Tuning a minibinder against a bacterial nucleotidyltransferase family protein

The surface this binder covers on its target, a bacterial nucleotidyltransferase family protein, consists of a helix with exposed hydrophobic side chains, a neighboring strand and the loops around them. Acidic residues border the patch. The binder has 79 residues and makes most of its contacts through its third helix. All structures and outcomes here are computed rather than measured, so each effect on binding reflects a prediction model's assessment of the interface.

Target sequence: MSLSRREEILEVLRRSLSDLASRYDVASLRLFGSAARGEDTEHSDIDLVVSFRSAPTFDRYMDLLYALEDLLGAPIDLVTTGSLKPRLEERVHREGVLVA

Starting binder: SEAIAFVESLVGRITSLDDLANAISEIRKRYRELKDVLRFLYHAEKFIERILREDEEAAVEVGKEILLKVAELIAEAEQ

Folding the sequences together gives this model.
Amino acid sequence: MSLSRREEILEVLRRSLSDLASRYDVASLRLFGSAARGEDTEHSDIDLVVSFRSAPTFDRYMDLLYALEDLLGAPIDLVTTGSLKPRLEERVHREGVLVA
Amino acid sequence: SEAIAFVESLVGRITSLDDLANAISEIRKRYRELKDVLRFLYHAEKFIERILREDEEAAVEVGKEILLKVAELIAEAEQ
Repeated sequence: MSLSRREEILEVLRRSLSDLASRYDVASLRLFGSAARGEDTEHSDIDLVVSFRSAPTFDRYMDLLYALEDLLGAPIDLVTTGSLKPRLEERVHREGVLVA
Repeated sequence: SEAIAFVESLVGRITSLDDLANAISEIRKRYRELKDVLRFLYHAEKFIERILREDEEAAVEVGKEILLKVAELIAEAEQ
């Protein structure tokens, strides 16, 4: 049984979500960009949008980034929900895939 | 190290958001071959932008603290 790269990314993230929420205060996580559309290449960053239950410190934000890079074996472009421009926010909601 | 001295000099002159932006630009220019540093700075800027939306003085102070972490990262990368 083989999975698409998108499905593999989602499966790994979904399996890890309880740990990510516990360790890094993650409230929600969403895959977007080329990986979510199934158009990524091996050189593409994996685009993720995160919300935290409370405002993170920079250390917690970077710890999460590094944990995601280790977990997925690829560079991560991590963006918080509060920093999205309106046009990008609309695209994330339309094209993004909620992990949980 | 030379990296720590360089960055500390820039941080010591930061009194405004413009100063912070200029310091980040100078670090990028000088260390443009250090990909891990450039990626760290990219994410640092995204984090700072979030704070800036609510409190410019806090964003400048957090930015200065992050740049000192960047100096350590540069020194480590140059070993």

At the start, binder F40, A44, F47, I66 and K69 gather around target F58, while binder R39 forms salt bridges with target D45 and E69. Each candidate is built on the running best and compared with it. Edits are always in the binder, and target residues are labeled as such.

1. This candidate combines Y42->R, R50->Y and A59->G. Y42 rests on target D77 and hydrogen bonds to it, R50 lies against target T80, and A59 in helix 4 has no lasting contact. It ranks higher and becomes the running best. Y50 covers target P56 and T80, while R42 and G59 have no steady partner. Binder K46 gains a salt bridge to target D77, and binder H43 loses its contacts with target I76 and D77. Ring packing against proline and the new charge pair are both plausible contributors.

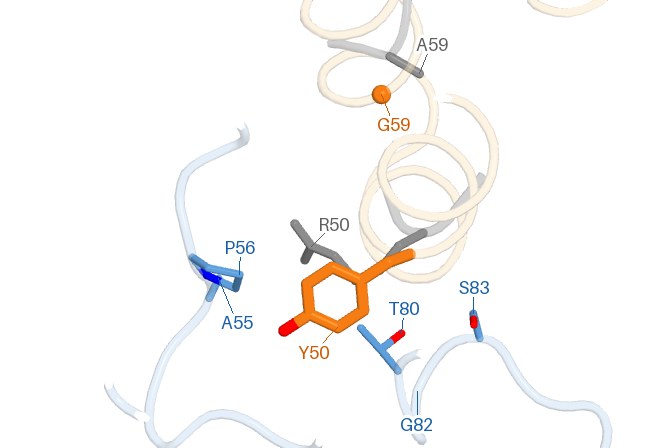
R50->Y and A59->G with target A55, P56, T80, G82 and S83, showing old side chains in gray, new ones in orange and target residues in blue. Throughout, dashed lines are the polar contacts of just the one model drawn; the text goes by what most predictions agree on, which may be fewer bonds.

2. L17->R in helix 2 and E54->Q in helix 3 replace residues with no stable target contact. The pair is predicted to be helpful and is carried forward. Neither new residue engages the target, so the contacts do not explain the gain.

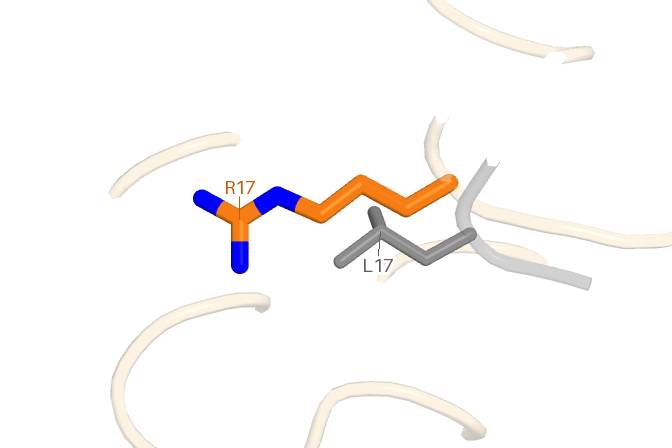
L17->R, with no target residue near enough to draw.

3. Next come F47->L and R53->Y. F47 sits against target P56, T57, F58 and Y61, and R53 leans on target S83. The candidate ranks far lower and is dropped. L47 reaches only target F58, Y53 grazes target G82, and binder Y50 comes off target P56. Leucine probably cannot cover the surface that the flat ring does, though the edit at 53 may share the cost.

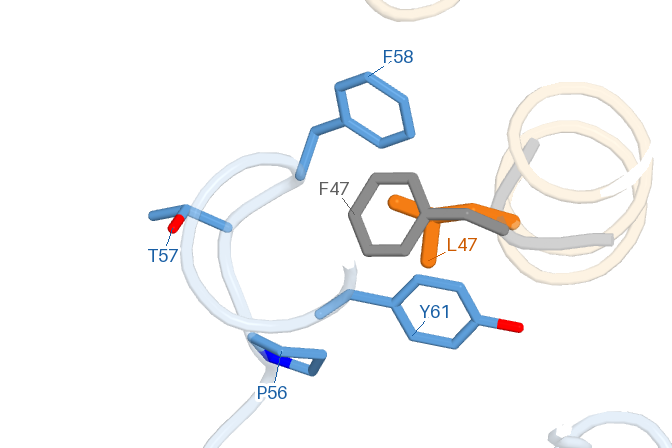
F47->L beside target P56, T57, F58 and Y61.

4. F47->E changes the same ring, and K69->H replaces a helix 4 lysine that lies on target F58 and pairs with target D59. Together they are predicted to weaken binding greatly, and neither is kept. The binder cannot be placed reliably. Putting a carboxylate against a hydrophobic patch is a likely problem, as is giving up the salt bridge.

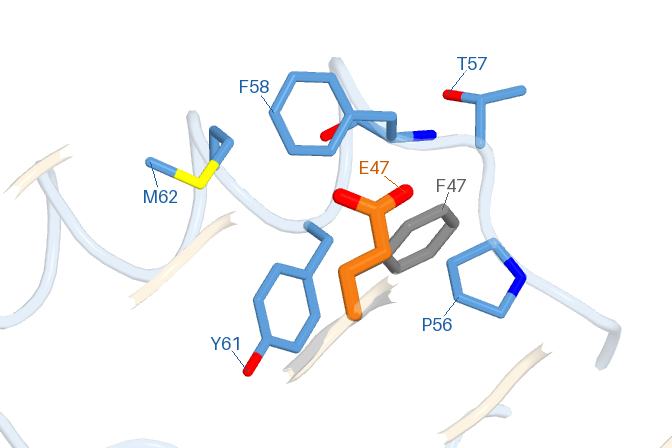
F47->E laid onto the earlier pose, with target P56, T57, F58, Y61 and M62.

5. Here the edits are R39->E, A44->S and F47->M. R39 pairs with target E69, while A44 and F47 both touch target F58. The set is predicted to be very harmful and is discarded. No dependable pose emerges, but E39 could repel target E69, serine adds polarity beside target F58, and methionine lacks the ring.

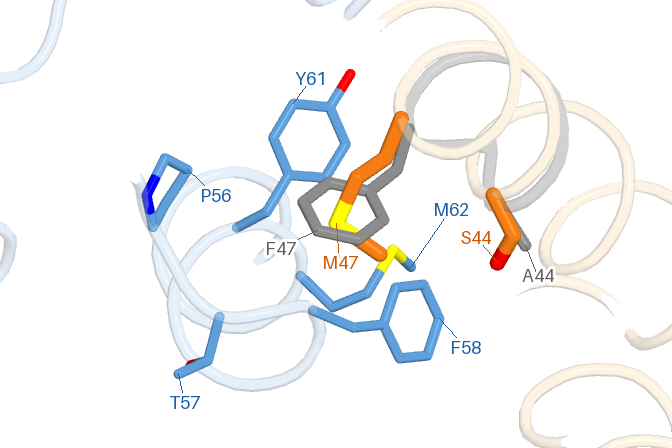
F47->M and A44->S laid onto the earlier pose, with target P56, T57, F58, Y61 and M62.

6. R39->Y and K46->R alter the salt bridge partners of target E69 and D77, and F47->D replaces the ring beside target F58. This ranks far lower, leaving the running best unchanged. The binder's placement is uncertain. Aspartate at a nonpolar site looks the likeliest cause, and any effect of the conservative edit at 46 is hidden.

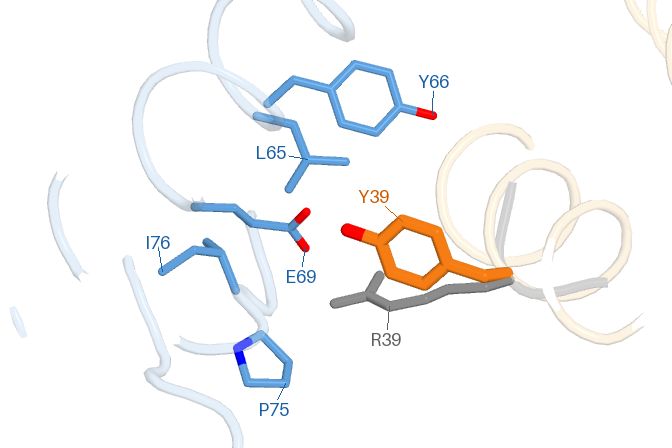
R39->Y laid onto the earlier pose, with target L65, Y66, E69, P75 and I76.

7. H43->G, a single edit, removes a side chain resting on target M62 and L65. It is predicted to strengthen binding and joins the running best. G43 only brushes target Y61, M62 and L65. Binder R39 gains packing against target Y66, while binder Y50 and K69 lose contact with target G82 and F58, respectively. Glycine usually costs helix stability, so the gain suggests that histidine is too bulky or too polar for this spot.

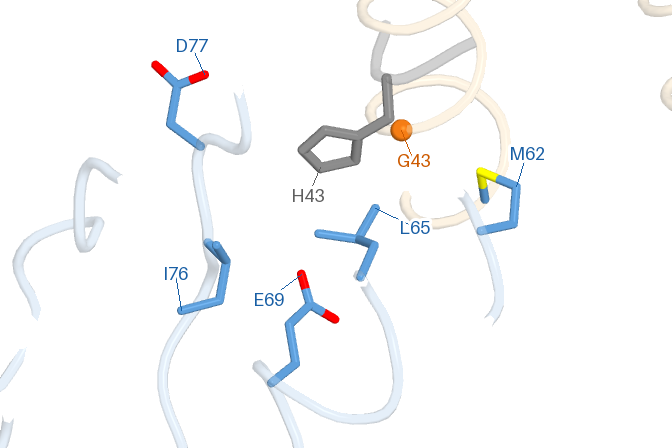
H43->G with target M62, L65, E69, I76 and D77.

8. F40->L and A44->Q change two neighbors of target F58, with F40 also touching target M62. The candidate ranks lower and is set aside. The binder docks differently: L40 meets target F58 and Y61, and Q44 touches target V79 while hydrogen bonding to target Y61 and the backbone of target L78. Glutamine may not fit where alanine sits, and new hydrogen bonds need not make up for a displaced helix.

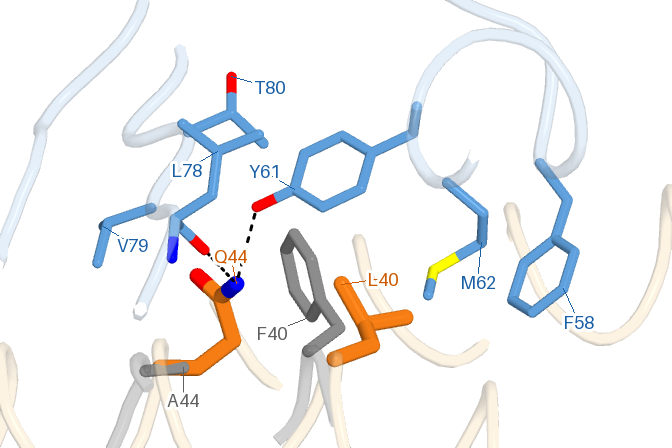
A44->Q and F40->L, the old binder laid onto the new pose, with target F58, Y61, M62, L78 and V79.

9. This one carries K46->H, F47->P and R53->E. K46 pairs with target D77, F47 lies by target F58, and R53 contacts target S83 and L84, with a hydrogen bond to the former's backbone. Predicted binding is much weaker, so the edits are dropped. There is no trustworthy pose to inspect, but proline would both remove the ring and tend to disrupt helix 3.

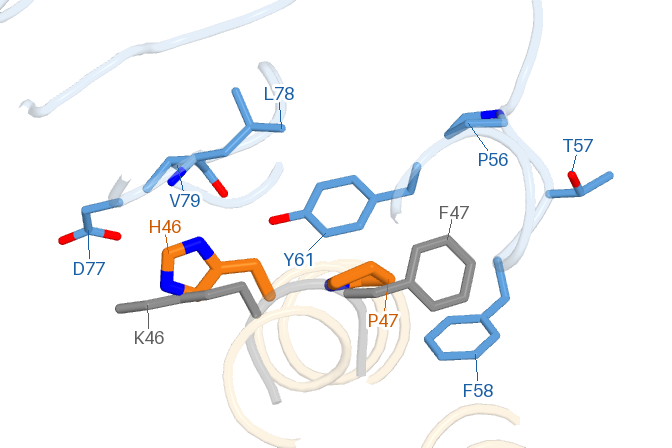
F47->P and K46->H laid onto the earlier pose, with target P56, F58, Y61, D77 and V79.

10. The same residues, with the same contacts, now take K46->Q, F47->M and R53->V. The candidate ranks far lower and is not kept. In a shifted pose, Q46 hydrogen bonds to target T80 and S83, M47 touches target P56, F58, Y61 and T80, and V53 has no lasting partner. Binder F40 leaves target F58, and binder R42 trades target D45 for target D77. Flexible methionine may hold the helix in place less well than a ring.

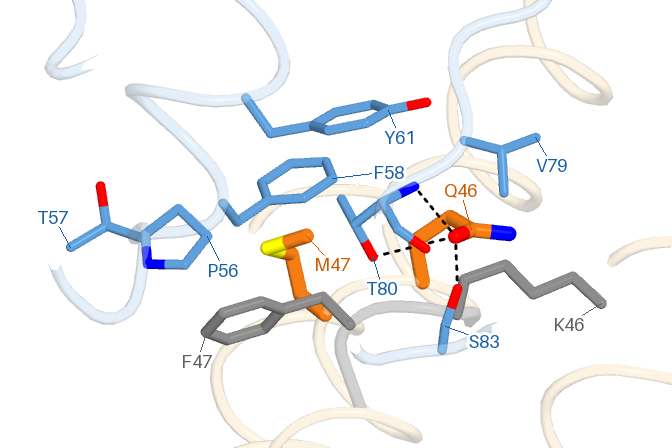
F47->M and K46->Q, the old binder laid onto the new pose, with target P56, F58, Y61, T80 and S83.

11. R39->A, R42->A and F47->V shorten three side chains. R39 contacts target Y66 and E69, R42 pairs with target D45, and F47 covers its patch by target F58. The combination is predicted to be very harmful and is discarded. No reliable docking is found, plausibly because the salt bridges and aromatic packing go at once.

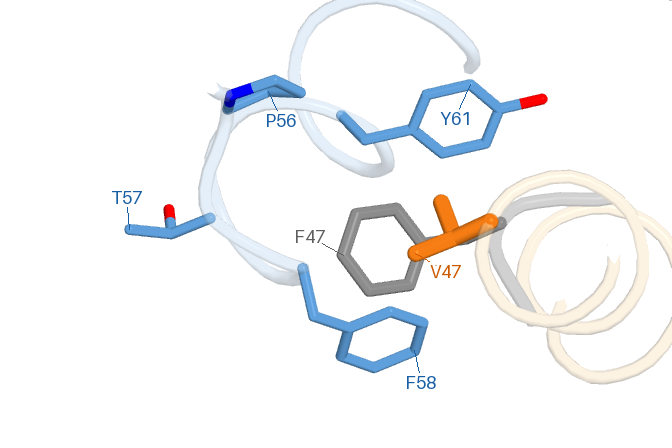
F47->V laid onto the earlier pose, with target P56, T57, F58 and Y61.

12. Y50->R comes with I66->F. Y50 lies across target P56, T80 and S83, and I66 touches target F58. This ranks far below the running best, which stands. The binder shifts, putting R50 near the like charge of target R37 and F66 on target V79 and L84. Binder F40 loses target M62, and binder F47 loses target P56. Either the missing tyrosine or the added bulk at 66 could drive the shift.

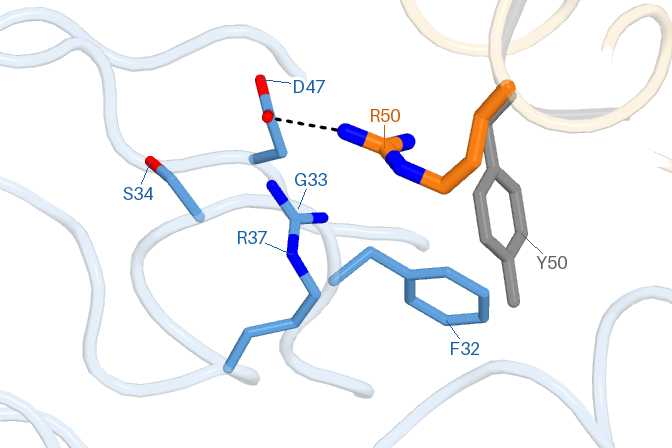
Y50->R, the old binder laid onto the new pose, with target F32, G33, S34, R37 and D47.

13. R39->Y, F47->V and Y50->L replace the arginine at target Y66 and E69 and both rings on target P56. They are predicted to weaken binding sharply and are dropped. The pose changes: Y39 hydrogen bonds to target E69 and the backbone of target I76, V47 moves to target V79 and V92, and L50 to target F32 and E95. Smaller aliphatic side chains seem unable to hold the original site.

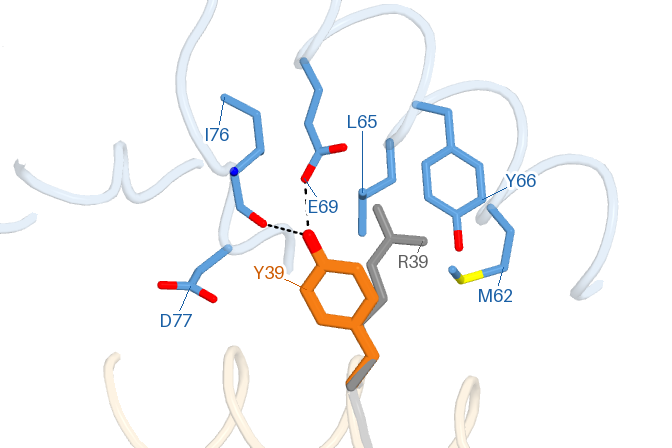
R39->Y, the old binder laid onto the new pose, with target M62, L65, Y66, E69, I76 and D77.

14. K46->R and R53->A edit the partner of target D77 and the residue on target S83 and L84. The candidate ranks higher and takes over as the running best. R46 keeps the salt bridge and adds packing on target V79, A53 still touches target S83, and binder K69 returns to target F58. Arginine's broader end group may suit the strand, and a long side chain at 53 appears dispensable, but neither edit is isolated.

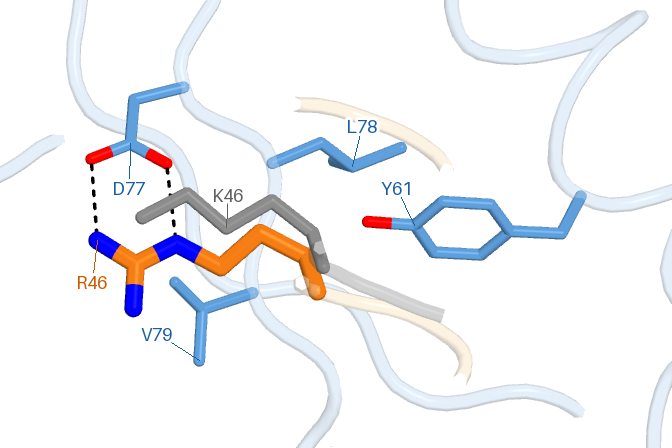
K46->R with target Y61, D77, L78 and V79.

15. F40->Y adds a hydroxyl to the ring resting on target F58 and M62. It is predicted to be harmless, ranking about level, and the running best keeps F40. Y40 has the same partners, which suggests that the ring does the work.

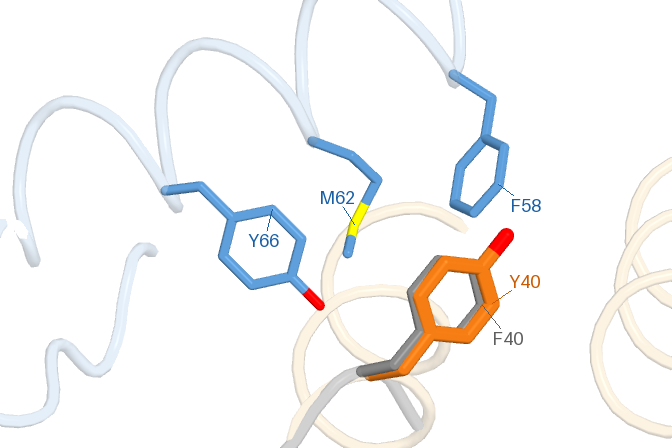
F40->Y with target F58, M62 and Y66.

16. Y50->R and R42->Y restore two starting residues. Y50 covers target P56, T80 and S83, while R42 pairs with target D45 and hydrogen bonds to the backbone of target I76. The reversal ranks far lower and is not kept. Y42 returns to target D77, and R50 retains target T80 and S83 but misses target P56. The lost salt bridge and lost ring packing may both count.

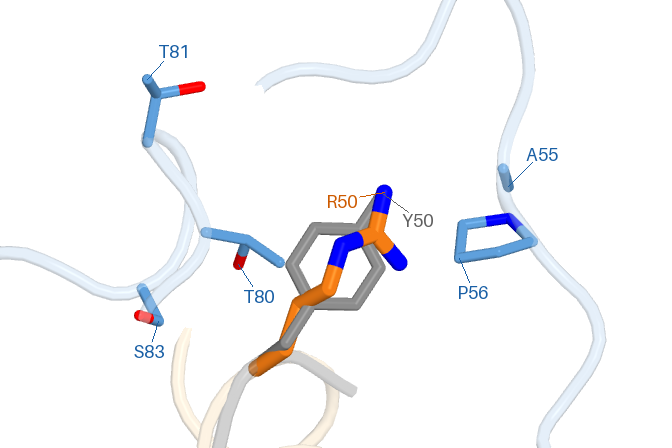
Y50->R with target A55, P56, T80, T81 and S83.

17. A53->T and I66->W enlarge residues that touch target S83 and F58, respectively. The pair is predicted to be very harmful, and the running best stays. Both keep their partners, so the contacts offer no explanation. Crowding by tryptophan or threonine's poorer fit in a helix might contribute.

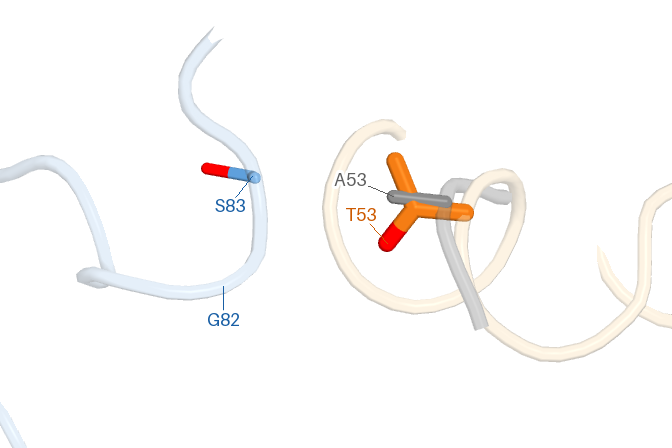
A53->T with target G82 and S83.

The overall best is candidate 14, which ranks far above the start and has a confidently predicted interface. It carries L17->R, Y42->R, H43->G, K46->R, R50->Y, R53->A, E54->Q and A59->G.

Final binder: SEAIAFVESLVGRITSRDDLANAISEIRKRYRELKDVLRFLRGAERFIEYILAQDEEAGVEVGKEILLKVAELIAEAEQ

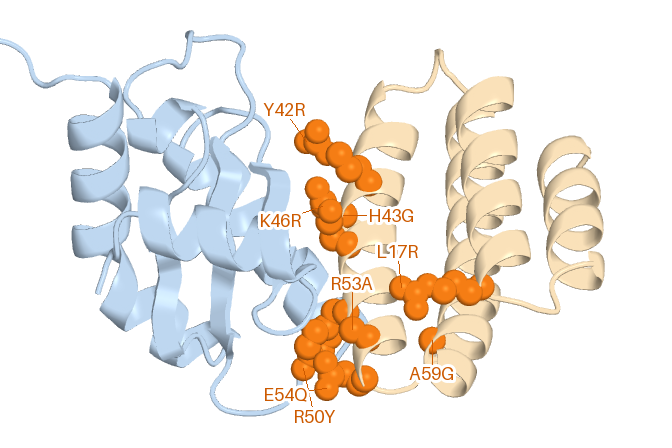
The final complex, with the target pale blue, the binder pale orange and side chains that differ from the start as orange spheres.

Against this target, the predictions favor an aromatic stripe along binder helix 3: phenylalanine or tyrosine at 40 on target F58 and M62, phenylalanine at 47 on target P56, T57, F58 and Y61, and tyrosine at 50 on target P56, T80 and S83. Every candidate lacking F47 ranks far lower, although that residue is never edited alone. Alongside the rings, the favored design has arginines at 39, 42 and 46 facing target E69, D45 and D77, respectively, and small residues at 43, 44 and 53, with glycine at 43 the only gain traced to a single edit. Binder I66 and K69 complete the packing around target F58. On the evidence of combined edits, the predictions argue against removing the rings at 47 or 50, stripping positive charge opposite the acidic border, lengthening the side chain at 44, or putting a large aromatic at 66.